Side chains at the interface of a minibinder and a Nisaea DUF1045 protein

The target was a DUF1045 domain-containing protein from Nisaea: MTSSLPSFPAPAPSADPESPRYAIYFAPDADTELHRFGSAWLGRDTISGEDLTQPNLDGFDVAAQKDLTATACGYGFHATLKPPFHLKAGTSVEELLDEAVHFSSTREAFEVALVPRDLSGFIAFMQKESKAAMRELAADCVRQFDPFRALPGEAELEKRRAAGLSSQQELMLQRWGYPYVMNEFRFHMTLSKRIKDDAERAALMREVQKHGADAIAAPVSIDAISVFCQENRKAPFLRLEHFPFGG

The starting binder was a 65-residue minibinder: MPRTYDELTPDEQRRIDFVRAYIRRYYGMSLEEFVERYEQGEVELIDPDFDADRLLINYKAIMNR

This is the structural model for those sequences.
């Protein structure tokens, strides 16, 4: 191997798709019933990276249960505030974490009531009643952390447009790199993949209600953000750091 | 009954046109065939990050009133 390392020109507008991705999520504190439930339900602890034994579900064998939760397990139990992004050239994860400290230091906690819902065939915890504070938090995350986001390449844009975006979602994709932000934002904590069969989905909903009852019995405090990292496209997301609100 | 293309608004037509072109380009089939086969678990995604579930949801919302 030669010892010289050439100076590279400024990178192209798009990031290496194999580089790490970062996201700004809401994830419950580790010592809460919500964290314990969500981690066990999906089968992985996003803090340690350890696999967890999932609860026994009536009417579902182990393989069926794992299949229904596998995609969500890869992301971990969370709600997206700013969707995953590659770092912009010239920025660092240390700078991102510093910004997260500053962002969180001025925020005040608020509470939301969560209920399990059928979100277009996915089962998720959602707000019982939508709160402006939640939309504002997500929008602020999208805006304040945008300087760290690498621009998507043309192939990435084409792929995202292939979901059939509305005109408003197209504007959000162009401005923020993701179509479901700002006025298109919907808070949710995903618990399953899309389930086509109505009877199967109803059965899993009953199990979510049974096993998750204690986790959502009281209002949930939205009192922190977390930075999550996916090291490469095949890796799960892990909680890199948790930032309690200072206000 | 599914709506026909001519019954769609201009914005809905734009959304369908783009999705149809993408599916034809990368999967070599009609949008209608893709939706049916994907629903049945018969399509293997070329790019695992392609949000085919969202496509399906949007297609149904547009075509099924």
């Amino acid at each position: 191997m030669t010892s010289s390392l050439p100076s590279f020109p400024a990178p192209a507008p798009s990031a290496d798709p194999e580089s790490p991705r970062y996201a700004i999520y809401f994830a419950p504190d580790a010592d809460t019933e919500l964290h314990r439930f969500g981690s066990a339900w999906l089968g992985r602890d996003t803090i340690s990276g350890e696999d967890l034994t999932q609860p026994n579900l009536d009417g579902f064998d182990v393989a069926a249960q794992k299949d229904l939760t596998a995609t969500a397990c890869g992301y971990g139990f969370h709600a997206t505030l700013k969707p995953p992004f590659h770092l912009k050239a010239g920025t660092s994860v240390e700078e991102l974490l510093d910004e997260a400290v500053h962002f969180s230091s001025t925020r005040e906690a608020f509470e939301v009531a969560l209920v399990p819902r059928d979100l277009s065939g996915f089962i998720a915890f959602m707000q019982k009643e939508s709160k402006a504070a939640m939309r504002e938090l997500a929008a602020d995350c999208v805006r304040q952390f945008d300087p760290f986001r690498a621009l998507p390449g043309e192939a990435e844009l084409e792929k995202r447009r292939a979901a059939g975006l509305s005109s408003q979602q197209e504007l959000m994709l162009q401005r923020w790199g993701y179509p479901y932000v700002m006025n298109e934002f919907r808070f949710h904590m995903t618990l399953s993949k899309r389930i086509k069969d109505d009877a199967e989905r109803a059965a899993l909903m009953r199990e979510v209600q049974k096993h998750g009852a204690d986790a959502i019995a009281a209002p949930v405090s939205i009192d922190a953000i977390s930075v999550f990292c996916q090291e490469n496209r095949k890796a799960p997301f892990l909680r890199l750091e948790h930032f309690p609100f200072g206000g | 009954m599914p709506r026909t293309y001519d019954e769609l608004t201009p914005d809905e037509q734009r959304r369908i046109d783009f999705v149809r072109a993408y599916i034809r380009r990368y999967y070599g089939m009609s949008l209608e065939e893709f939706v049916e086969r994907y629903e049945q678990g018969e399509v293997e995604l070329i790019d695992p990050d392609f949000d085919a579930d969202r496509l399906l949801i949007n297609y149904k919302a547009i075509m099924n009133r």

The site centred on target residues 158 to 167, where a helix carrying Glu158, Lys159, Arg161, Ala162 and Ala163 ran into the loop of Gly164, Leu165 and Ser166, followed by Ser167. Binder helix 1 lay along this stretch, an acidic binder loop met target Lys159 and Arg233, and helices 2 and 3 extended the interface. All structures and effects on binding here were computational predictions, and none was measured. Each variant was compared with the current lead, initially the starting binder.

L55F, in binder helix 3, lowered predicted affinity. Leu55 had only grazed target Ala162 and Ala163, and the phenylalanine variant could not be placed reliably on the target. So faint a contact explained little, although there may have been too little room for an aromatic ring.

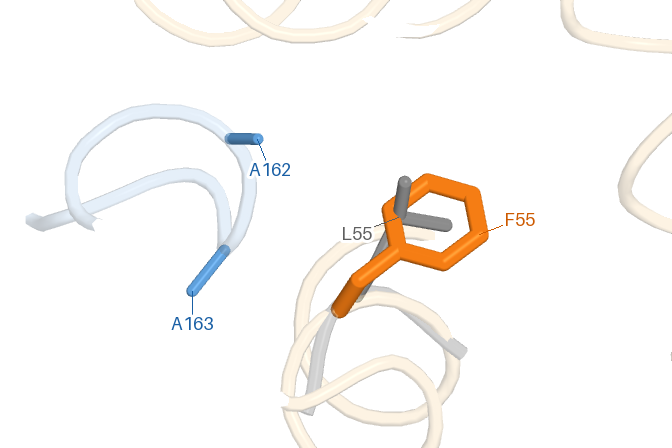
L55F beside target Ala162 and Ala163, with the old side chain in gray, the new one in orange and target residues in blue. In every panel, a dashed line is a polar contact in that particular model; the description keeps to bonds found in a majority of the models.

With R14G, in helix 1, predicted affinity was far lower. Binder Arg14 had donated a hydrogen bond to the backbone of target Leu165, and the variant had no dependable binding position. Glycine has no side chain to make that bond and also tends to loosen helices, so either effect could have contributed.

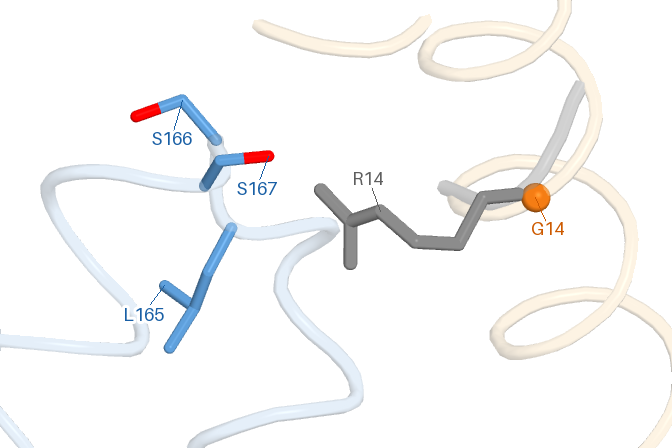
R14G laid onto the earlier design's pose, with target Leu165, Ser166 and Ser167.

One position along, R15L gave much lower predicted affinity. Binder Arg15 had lain against target Gly164, Leu165 and Ser166 while hydrogen bonding to the Gly164 backbone. The new complex was too uncertain to read, but a shorter, nonpolar leucine cannot donate to a backbone carbonyl and probably suited this loop poorly.

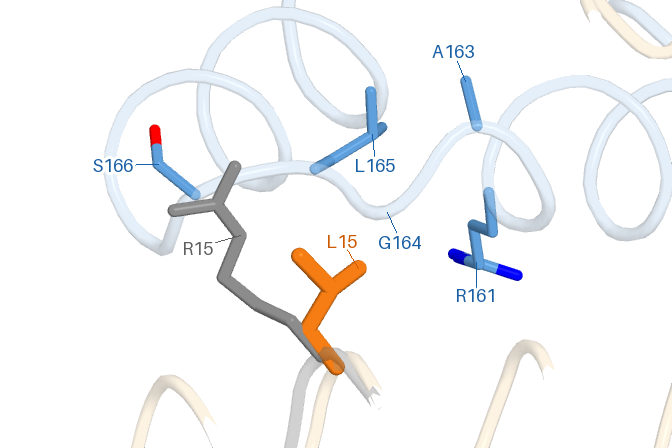
R15L overlaid on the earlier pose, with target Arg161 and Ala163 through Ser166.

R14Q lowered predicted affinity sharply. In place of the bond from binder Arg14 to target Leu165, there was no trustworthy arrangement to inspect. Glutamine is comfortable in helices, so flexibility alone seemed unlikely to explain both losses at this position. Arginine's reach or charge may have mattered in the starting binder.

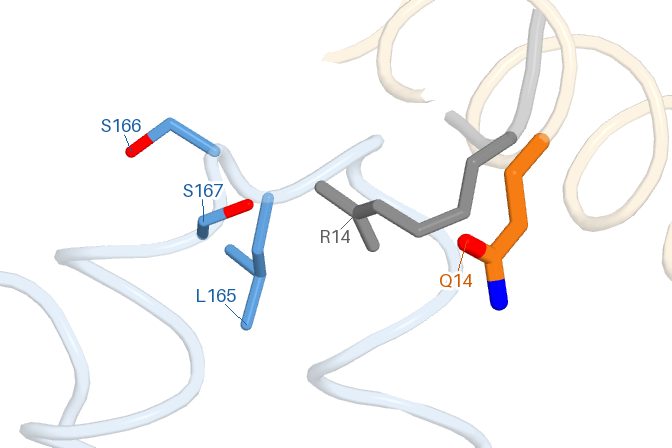
R14Q superimposed on the earlier pose, near target Leu165, Ser166 and Ser167.

For D11L, early in helix 1, predicted affinity fell far below that of the current lead. Binder Asp11 had formed a hydrogen bond with target Ser167, whereas the variant's placement was unresolved. A carboxylate readily accepts a bond from a serine hydroxyl, and leucine's inability to do so was a plausible cause.

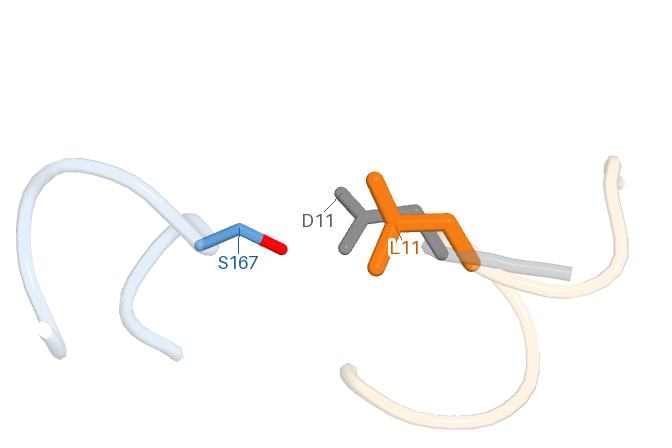
D11L laid onto the earlier pose, opposite target Ser167.

Toward the other end of helix 1, R25H made predicted affinity much lower. Binder Arg25 had formed a salt bridge with target Glu158, and no reliable complex emerged with histidine. Being shorter and mostly uncharged at neutral pH, histidine probably could not sustain that pairing.

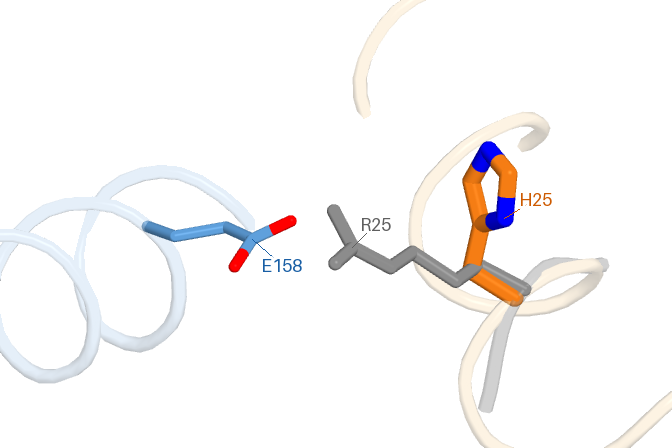
R25H overlaid on the earlier pose, with target Glu158.

R25K raised predicted affinity, and this variant became the current lead. Lysine kept the positive charge and the salt bridge to target Glu158, consistent with a need for a cation here. Elsewhere, binder Asp49 gained a salt bridge to target Arg21. Binder Tyr26 stopped packing against Glu158, and binder Glu39 lost its salt bridge to target Arg194 and its packing against target Lys196. The gain may have come from this wider adjustment, since the local contact did not distinguish lysine from arginine.

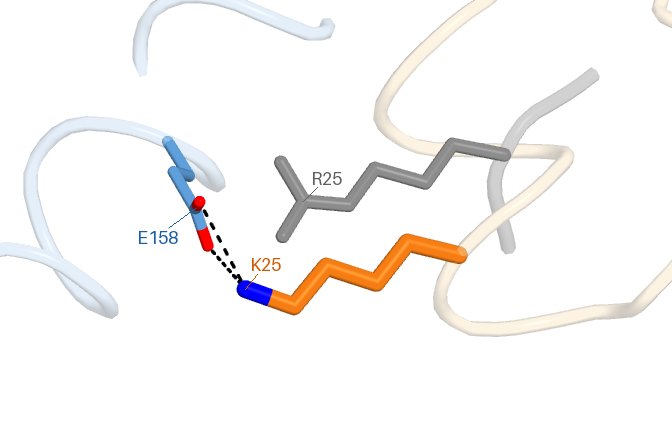
R25K and target Glu158.

Made on the lead containing Lys25, L55Y had far lower predicted affinity. Binder Leu55 had been only lightly in contact with target Ala162 and Ala163, and the tyrosine variant could not be positioned with confidence. Both aromatic replacements had thus fared poorly, suggesting a limit on bulk, either against the target helix or within the binder itself.

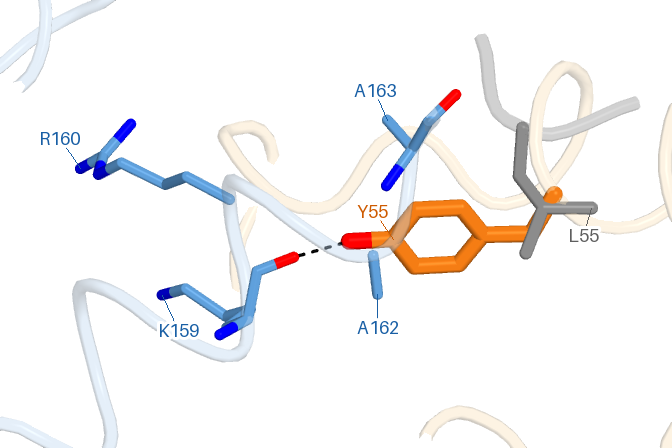
L55Y with target Lys159, Arg160, Ala162 and Ala163.

D11S brought a large drop in predicted affinity. The hydrogen bond from binder Asp11 to target Ser167 gave way to an uncertain complex. Serine can form hydrogen bonds, so polarity alone appeared insufficient. Taken with D11L, this pointed to aspartate's length or negative charge.

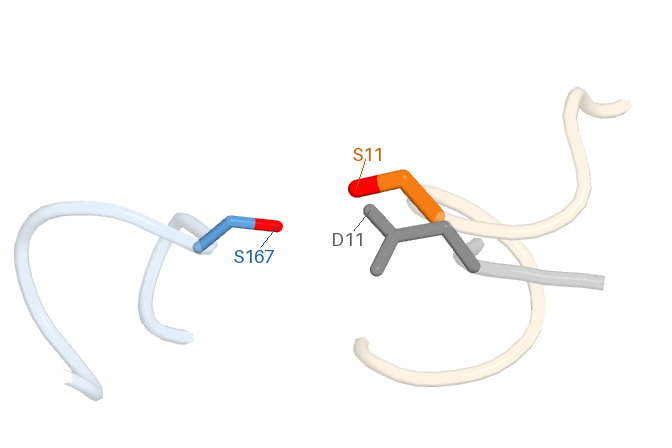
D11S superimposed on the earlier pose, beside target Ser167.

Predicted affinity was higher with F18H, in the middle of helix 1, and the change was carried forward with R25K. In the preceding lead, binder Phe18 had rested against target Arg161, and His18 did the same. The contacts therefore did not explain the gain, though a smaller, more polar ring may have suited a spot beside a charged side chain.

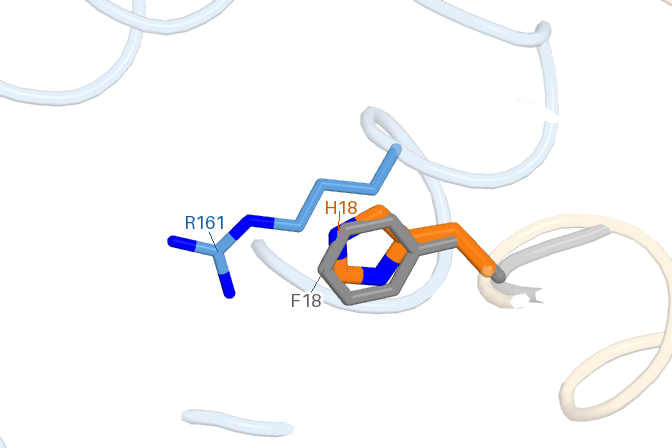
F18H next to target Arg161.

V19Q, at the adjacent position, increased predicted affinity and joined the current lead. Binder Val19 had packed against target Ala162. Gln19 instead lay against target Ala163 and Gly164 and hydrogen bonded to the Ala163 backbone. Carbonyls at the end of a helix often lack partners within it, and glutamine's amide probably helped by supplying a donor that valine could not.

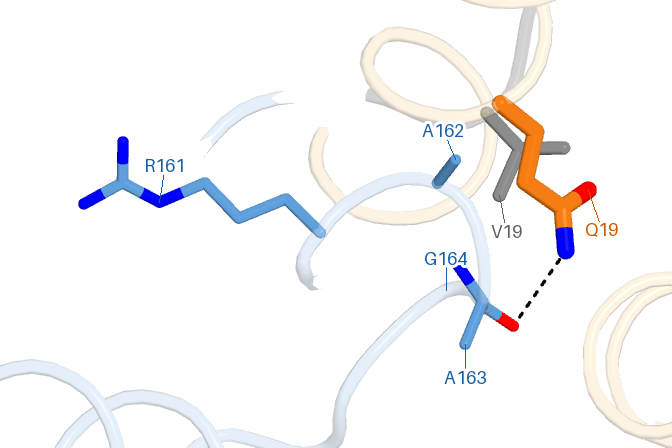
V19Q with target Arg161, Ala162, Ala163 and Gly164.

R14N left predicted affinity about the same, so the current lead kept arginine. The bond from binder Arg14 to the target Leu165 backbone disappeared, and Asn14 made no lasting target contact. This contrasted with the large losses for glycine and glutamine. The lead now carried Lys25, His18 and Gln19, which may have made the bond dispensable, but both the replacement and its background differed, so their effects could not be separated.

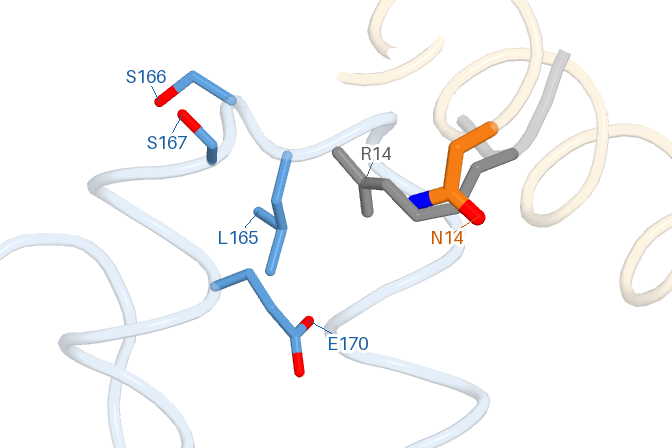
R14N near target Leu165, Ser166, Ser167 and Glu170.

In helix 3, R54Y made little difference to predicted affinity and was not retained. Binder Arg54 had packed against target Ala163 and Tyr180, while Tyr54 kept only the Tyr180 contact. Packing between the two aromatic residues may have offset the loss, and a positive charge did not appear essential here.

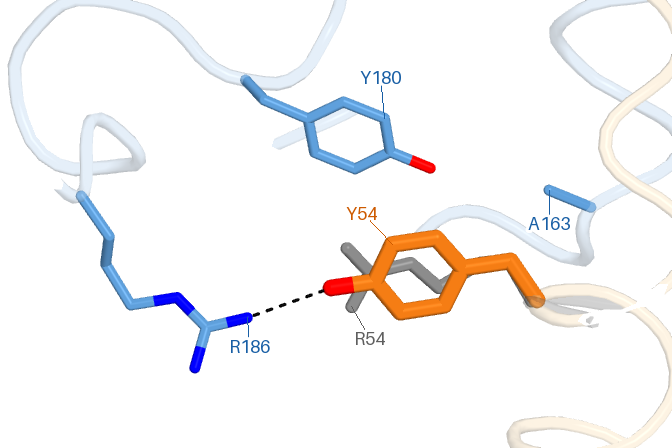
R54Y with target Ala163, Tyr180 and Arg186.

After R14I, predicted affinity was essentially unchanged, and the current lead stood. Binder Ile14 had no persistent target contact to replace arginine's bond to Leu165, and the bond from binder Asp11 to target Ser167 was lost as well. This supported the idea that the lead had come to depend less on this end of helix 1. Asp11 itself was still present, however, so the variant did not show that it could be replaced.

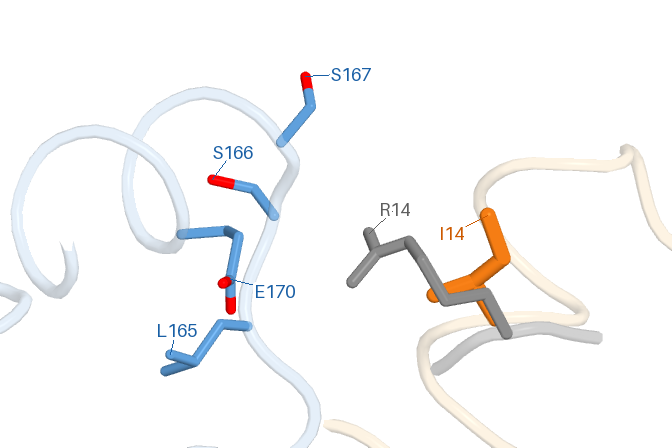
R14I beside target Leu165, Ser166, Ser167 and Glu170.

Y26F, in helix 1, gave predicted affinity similar to that of the current lead and was not adopted. Removing the hydroxyl of binder Tyr26 removed its hydrogen bond to target Glu158, which Phe26 merely brushed. Binder Lys25 meanwhile gained packing against Glu158. Either that compensated, or the hydrogen bond had contributed little.

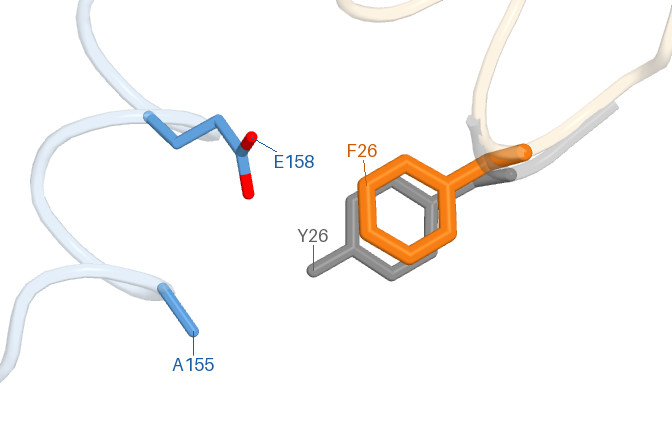
Y26F with target Ala155 and Glu158.

The best design overall combined R25K, F18H and V19Q, with a confidently modelled interface and far higher predicted affinity than the start: MPRTYDELTPDEQRRIDHQRAYIRKYYGMSLEEFVERYEQGEVELIDPDFDADRLLINYKAIMNR

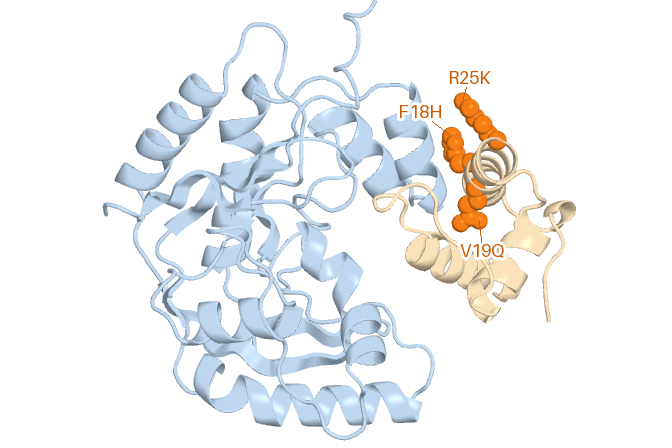
The final complex, with the target in pale blue, the binder in pale orange and the side chains that differ from the start as orange spheres.

For this target, the predictions favored a binder that offered hydrogen bond donors to the backbone from Ala163 to Leu165, where helix turned into loop. Binder Arg14, Arg15, Gln19 and Asn58 filled that role in the final design, with the clearest support for arginine at 15 and glutamine at 19. The predictions also favored aspartate at binder position 11 facing target Ser167, histidine over phenylalanine at 18 beside target Arg161, and a positive side chain at 25, preferably lysine, for target Glu158. Binder Tyr22 and Phe50 covered target Lys159 and Ala162, while binder Asp47 and Asp49 between them paired with target Lys159, Arg21 and Arg233. Those four positions and Asn58 were never varied, so their importance rested on modelled contacts alone.

The improved lead tolerated asparagine or isoleucine at binder position 14, phenylalanine at 26 and tyrosine at 54, each without a gain. The choices to avoid, according to the predictions, were phenylalanine or tyrosine at 55, leucine at 15, leucine or serine at 11, histidine at 25 and, at least in the starting background, glycine or glutamine at 14.